# Recognition of a Saccharophagus degradans carrier domain protein by a helical minibinder

The target was a carrier domain-containing protein from Saccharophagus degradans, of which the sequence used here may represent a single domain.

Target sequence: MSEEIKEVVAEIFIEVFEWDTLPPVESIDQSTISNWDSMKQLSLVTAIESEFEIAFSLDTAIAITSFNKAVEAVVAHLA

Starting binder, 76 residues: SRVKRELREALVDFLDAAAREGDEERQFERFLERMGRILEEDPELGEQVRREIRRLREEGAEIAEILFAIFGLINQ

Predicted complex (target, then binder):
Amino acid sequence: MSEEIKEVVAEIFIEVFEWDTLPPVESIDQSTISNWDSMKQLSLVTAIESEFEIAFSLDTAIAITSFNKAVEAVVAHLA
Amino acid sequence: SRVKRELREALVDFLDAAAREGDEERQFERFLERMGRILEEDPELGEQVRREIRRLREEGAEIAEILFAIFGLINQ
């Protein structure tokens, strides 16, 4: 379950940021990725919501600031 | 609800258009018009959305801040 979630989330990040391949997971962090602005944040969050059929609270949406936090948010919502 | 689902679709469409075509301000105005039509079906939510947008604009909020507020209202 967690590995399947990670695979889907990875595809979302690749699509939103228009990457060729996924960077090292530890580097996928808002503090590291310079073009991760508010519009990209909304794009990530809404794509995750659509894929997993989730409705995140505003507080959760704002807190999704890394690959690992995105996965954690999905796992928490589906549990 | 159908209204909230349609609002999410409108938001996603705006984000895609702004990313692919640019002209964020024009795309945002189109989004507001589409949202306004959808909200005719839910006057209470419509009133909340309009009040929050007005407040944020008076504070000089940027488009992204307004979109996050709308996102929060859609997902409440």

The site on the target comprised helical residues S38, M39, Q41, L42, S43, V45, T46, E49 and S50, loop residues A55, F56 and S57, and a further helical patch of L58, A61 and I62. The binder faced it with helices 1 and 4.

All structures and binding effects described here were inferred by computation, and none was observed experimentally. Each design carried substitutions in the template, the best binder up to that point, and was compared with it.

## F14I, L15I and L67I

In the starting template, binder residues F14, L15 and L67 all lay against target M39. Both leucines also met target L42, and L15 reached T46. With isoleucine at each position, the design was predicted to bind far less tightly than the template. No reliable binding arrangement emerged. Isoleucine branches close to the backbone and may have fitted these helices poorly, although no single substitution could be blamed.

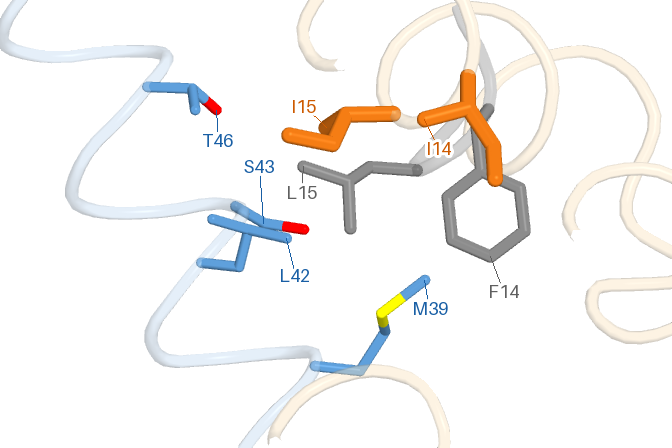
L15I and F14I near target M39, L42, S43 and T46, with old side chains gray, new ones orange and target residues blue. Here and below, any dashes link polar atoms that lie close in one sampled model; only those that persist from model to model count as bonds in the text.

## F14H

Histidine replaced binder F14, whose ring rested on target M39. The prediction was essentially no change in affinity, and the template kept F14. Histidine only grazed M39, suggesting that close packing here contributed little.

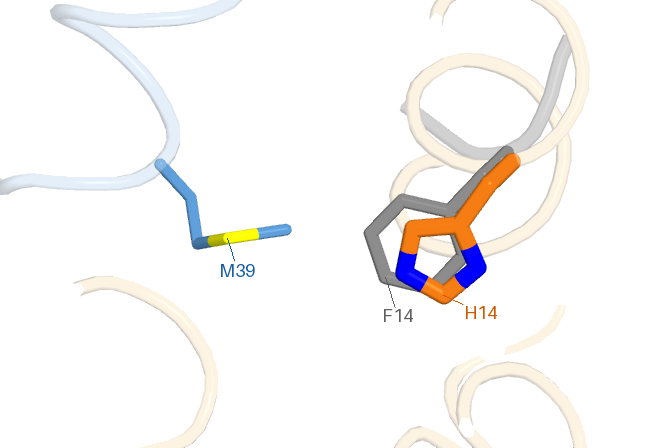
F14H beside target M39.

## F71E

Glutamate replaced binder F71, which sat among target V45, T46, E49, F56, L58 and A61. Modelled engagement of the target waned sharply. The complex became ill defined, probably because a large nonpolar ring had given way to a negative charge near target E49.

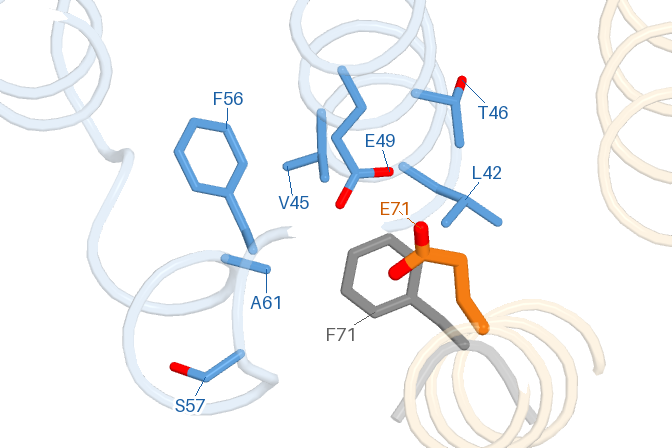
F71E among target V45, T46, E49, F56 and A61.

## L15M, E24R and F68M

Binder L15 had contacted target M39, L42 and T46, while binder E24 brushed M39. Binder F68 had covered target S38, Q41, L42 and L58. This design was computed to bind much less strongly than the template. Its placement was uncertain, though flexible methionines may have been poor substitutes for the shapes of leucine and phenylalanine.

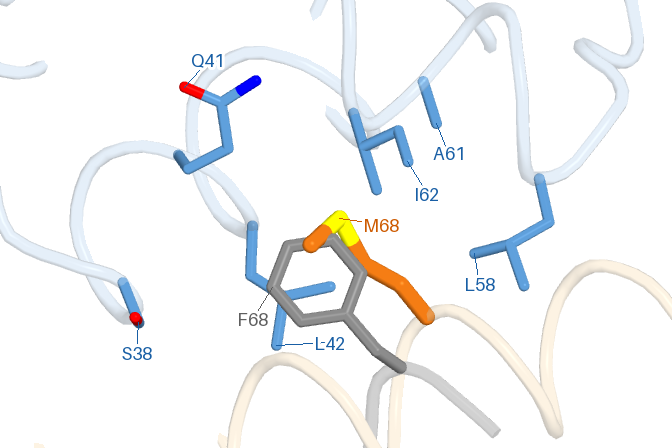
F68M with target S38, Q41, L42 and L58.

## F14W, G72K and N75Y

Binder F14 had met target M39, and binder G72 had skimmed target L58. Binder N75 had touched target A55 and hydrogen-bonded to E49 and the F56 backbone. With all three enlarged, the binder was expected to bind far worse. The model settled on no clear complex, plausibly because of crowding or removal of the asparagine amide.

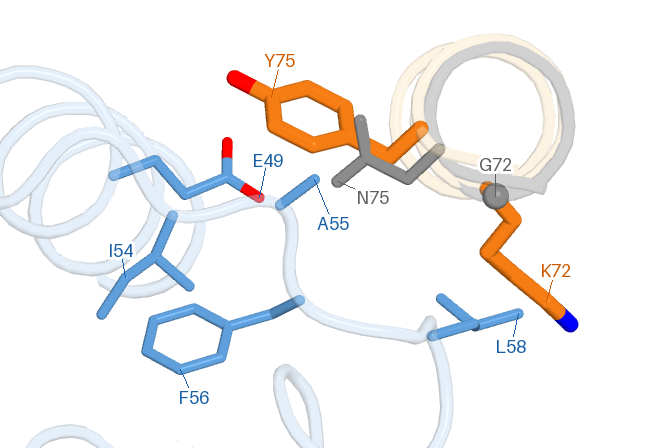
N75Y and G72K, laid onto the template's pose, near target E49, A55, F56 and L58.

## A18D, L67E and F71V

Binder A18 had lain at the edge of target M39, binder L67 against M39 and L42, and binder F71 against the patch around V45. In silico, the design looked like a severe downgrade in binding. Its contacts could not be assigned, but carboxylates beside nonpolar surface and a shortened side chain at position 71 were both likely liabilities.

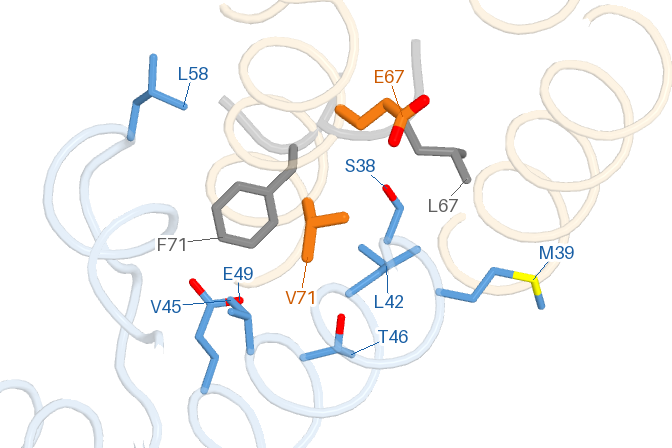
F71V and L67E with target M39, L42, V45 and E49.

## L15F, A18K and N75P

Binder L15 had leaned on target M39, L42 and T46, with A18 marginally touching M39, while binder N75 bonded to target E49 and F56. The variant was predicted to hold the target far less tightly than the template did. No dependable pose was found. Proline may have distorted helix 4, although its effect was not separated from the added bulk on helix 1.

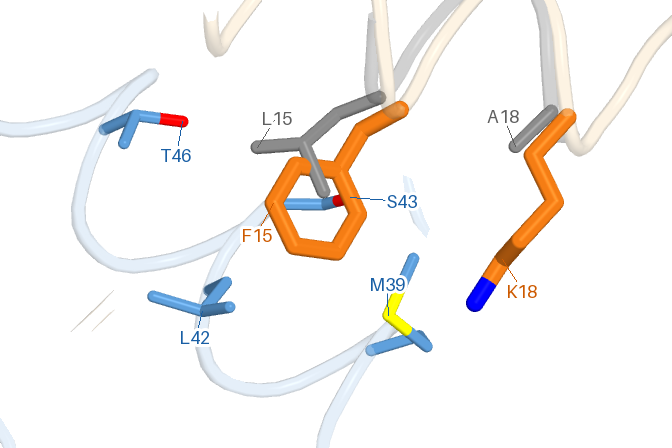
L15F and A18K, laid onto the template's pose, near target M39, L42, S43 and T46.

## L15A, E24K and F71L

These substitutions trimmed binder L15 and F71, which shared target T46, and reversed the charge of binder E24 near target M39. The computed result was a large loss in affinity. The binder had no well-defined position, perhaps because both interface helices had given up nonpolar surface.

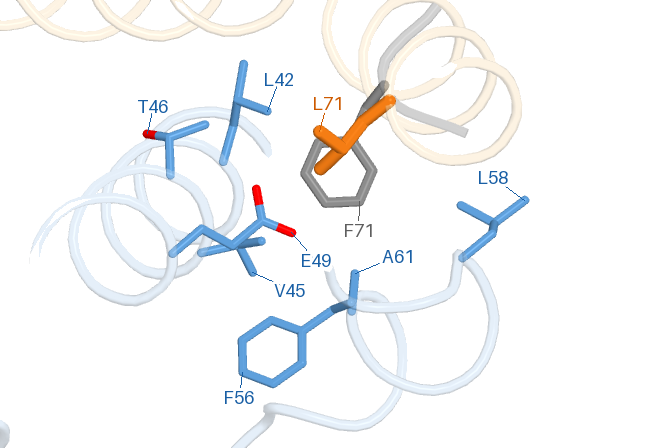
F71L among target V45, T46, E49, F56 and L58.

## A18Y, E24I and L67I

Binder A18 and E24 had made only glancing contact with target M39, whereas binder L67 lay against M39 and L42. Predicted engagement fell steeply. There were no trustworthy contacts to explain why. L67I had also appeared in the first design, but was never examined alone.

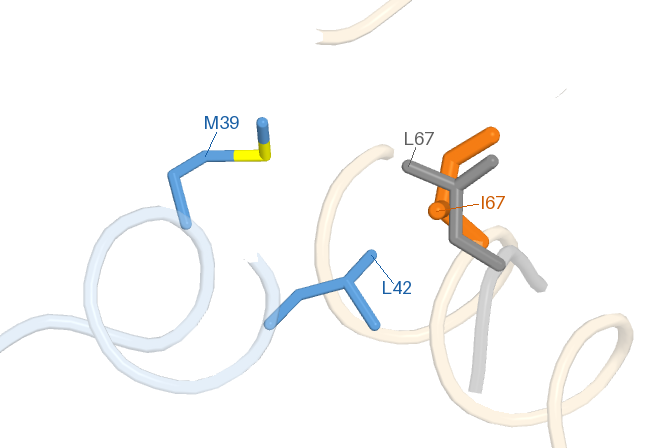
L67I beside target M39 and L42.

## D23N, L67A and F71K

Binder D23, in a loop, had no lasting target contact. Binder L67 had covered target M39 and L42, and binder F71 the surface around V45 and E49. The variant was modelled as binding much more weakly than the template.

K71 lay against target L42 and formed a salt bridge with E49, but A67 scarcely reached L42, and binder N75 lost its bond to the target F56 backbone. The ion pair apparently could not repay these losses.

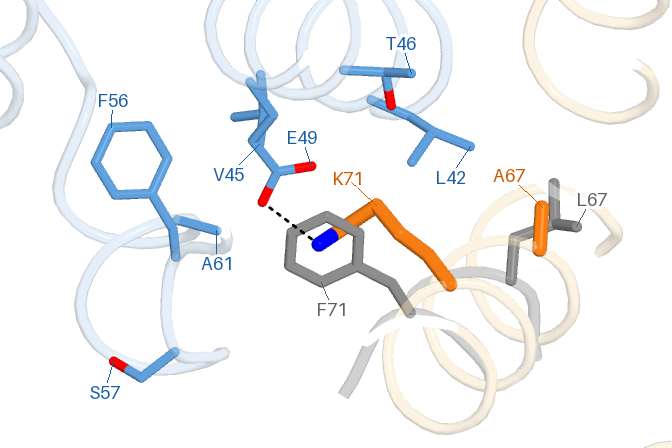
F71K and L67A with target L42, V45, E49 and F56.

## F71Y

This substitution added a hydroxyl to binder F71, the ring surrounded by target V45, T46, E49, F56, L58 and A61. With tyrosine in place, the binder was expected to bind better, and it became the template.

Y71 kept most of the ring's contacts, exchanged target F56 for L42, and hydrogen-bonded to target E49, although binder N75 drew away from target A55. Tyrosine probably suited this mixed surface because it could partner the carboxylate while still covering the nonpolar side chains.

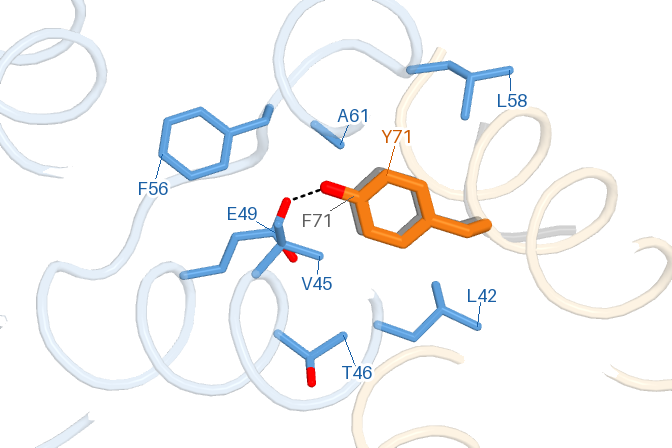
F71Y among target L42, V45, T46, E49, L58 and A61.

## L67H, F68V and Y71W

In the new template, binder L67, F68 and Y71 all converged on target L42, and Y71 bonded to E49. Computationally, replacing all three looked like a major downgrade. No convincing complex formed. Tryptophan lacks the hydroxyl and may have been too large, but the polar histidine or small valine could equally have been responsible.

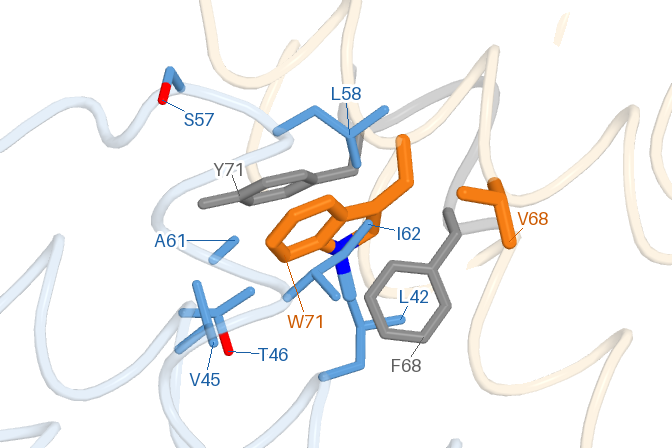
Y71W and F68V near target L42, V45, L58 and A61.

## Q27H, F28L and Y71R

Binder Q27 and F28, on helix 2, had no persistent target contacts, whereas Y71 spanned the site from target L42 to A61. The design was predicted to bind far less tightly than the template. Its pose was unresolved. Arginine might have complemented target E49 in charge without replacing the ring's packing, and the helix 2 substitutions might have disturbed the fold.

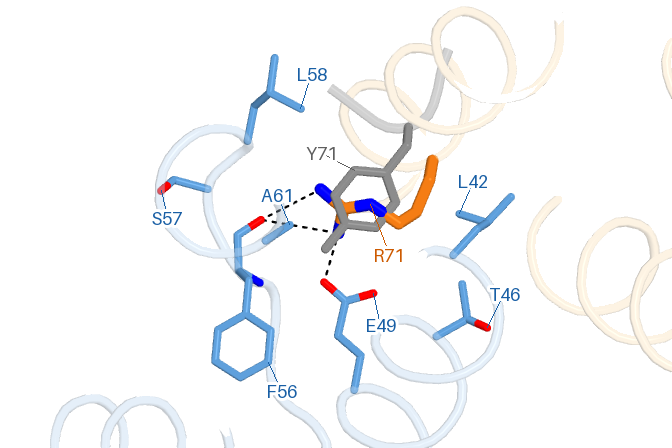
Y71R with target L42, T46, E49 and L58.

## L15I, F68M and N75V

Binder L15 had touched target L42 and T46, and binder F68 target S38, Q41 and L42. Binder N75 had bonded to target E49 and the F56 backbone. The calculation indicated a large drop in affinity. It gave no firm geometry, but a valine side chain cannot hydrogen-bond, and the other substitutions may have loosened packing around L42.

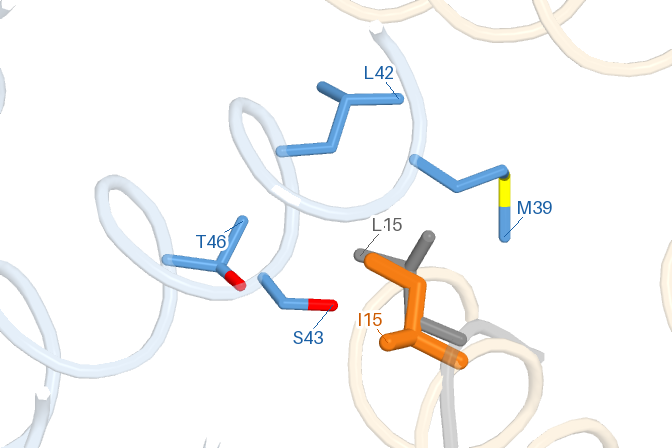
L15I near target M39, L42, S43 and T46.

## V12I, I63M and F68Y

Binder V12 had only just reached target T46 and S50, binder I63 had no stable target contact, and binder F68 lay over target S38, Q41 and L42. Modelled engagement intensified, and this design became the template.

The longer I12 settled against target T46, Y68 retained the ring's contacts and extended to target L58, and binder N75 regained target A55. Fuller packing was the likely reason, though the credit could not be divided among the substitutions.

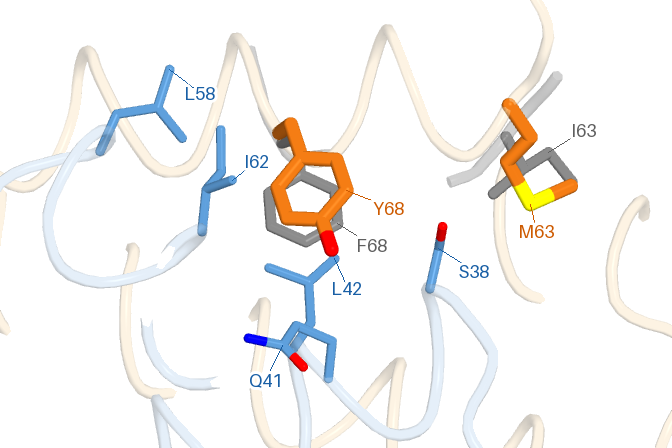
F68Y and I63M with target S38, Q41, L42, L58 and I62.

## N75D

Aspartate replaced binder N75, which touched target A55 and hydrogen-bonded to E49 and the F56 backbone. The variant was computed to bind far less strongly than the template. No credible pose remained. Aspartate is nearly the same shape as asparagine, so the probable causes were chemical: loss of a hydrogen-bond donor and repulsion from target E49.

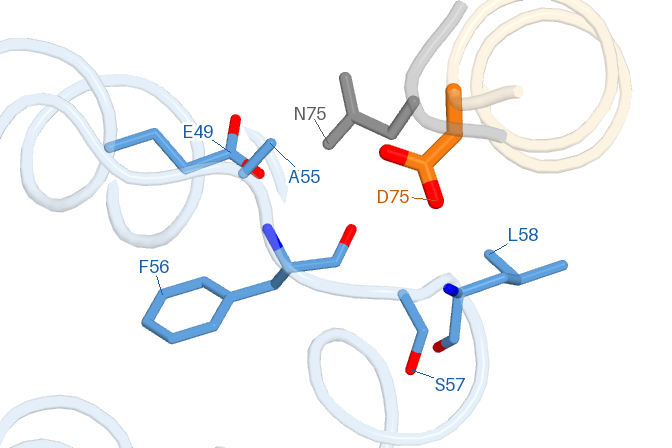
N75D beside target E49, A55 and F56.

## R2M, R55E and E62D

Binder R2 on helix 1, R55 on helix 3 and E62 in a loop all lacked sustained contact with the target. With these substitutions, the binder was expected to bind better, and it was adopted as the template.

The new residues likewise made no regular contact. Binder R8, however, gained a salt bridge with target E49 and hydrogen bonds to S50 and the T46 backbone, while binder N75 lost target A55. The R8 interactions may have supplied the gain, but the contacts did not explain how the substitutions brought them about.

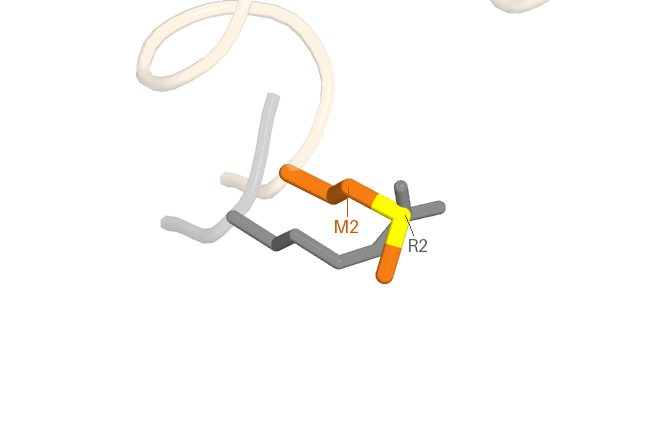
R2M, with no target residue near enough to be drawn.

## R20E, E55R and Y71L

Binder R20 and E55 had no consistent target partners, while binder Y71 covered the patch around target V45 and bonded to E49. In silico, this looked like a steep downgrade, and the template was retained.

L71 merely brushed target L42, V45 and E49. Binder R8 lost its hydrogen bonds to target T46 and S50, and binder I12 left T46. Added packing by binder L15, L67 and N75 evidently did not compensate. Loss of the tyrosine was the likeliest cause, although the charge reversals may have contributed.

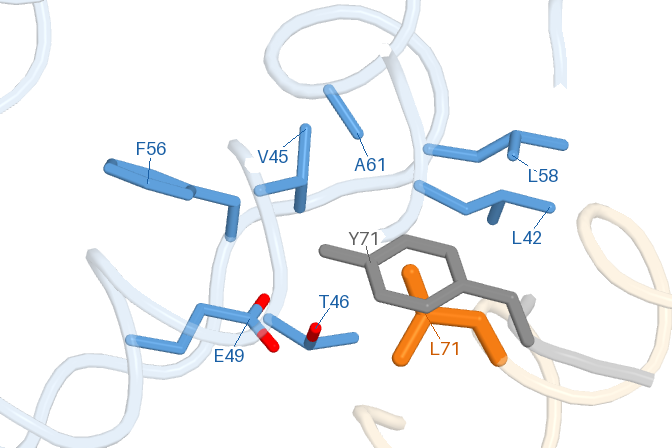
Y71L among target L42, V45, T46 and E49.

## The resulting design and the target's preferences

The best design carried F71Y, then V12I, I63M and F68Y, then R2M, R55E and E62D. It was predicted to bind far better than the starting binder, with a confidently modelled interface.

Final sequence: SMVKRELREALIDFLDAAAREGDEERQFERFLERMGRILEEDPELGEQVRREIRELREEGADMAEILYAIYGLINQ

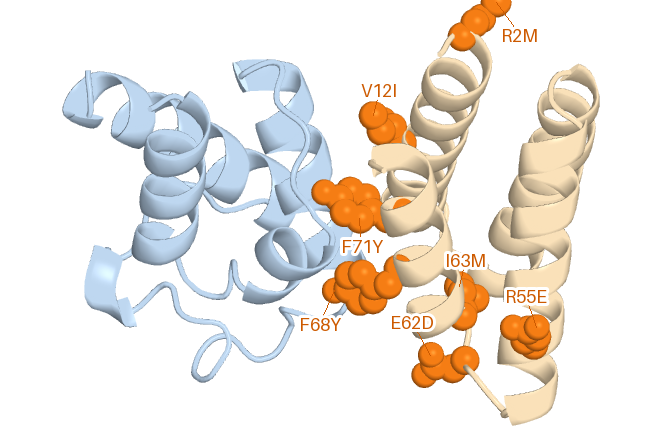
The whole final complex, with the target pale blue, the binder pale orange and side chains that differ from the start as orange spheres.

The predictions favored aromatic rings at binder positions 68 and 71, covering target L42 and L58. Tyrosine was preferred at 71, where it also bonded to target E49, while tyrosine at 68 was supported only in combination. Nonpolar binder residues I12, F14, L15 and L67 completed the packing over target M39, L42 and T46, with position 14 also tolerating histidine.

They also favored hydrogen-bond donors around target E49, supplied by binder R8, Y71 and N75, with the neutral amide of N75 reaching the target F56 backbone as well. The clearest thing to avoid was an acidic side chain at 71 or 75. Designs that removed the ring at 68 or 71, or replaced L15 or L67, were all predicted to bind much worse, although most carried several substitutions at once.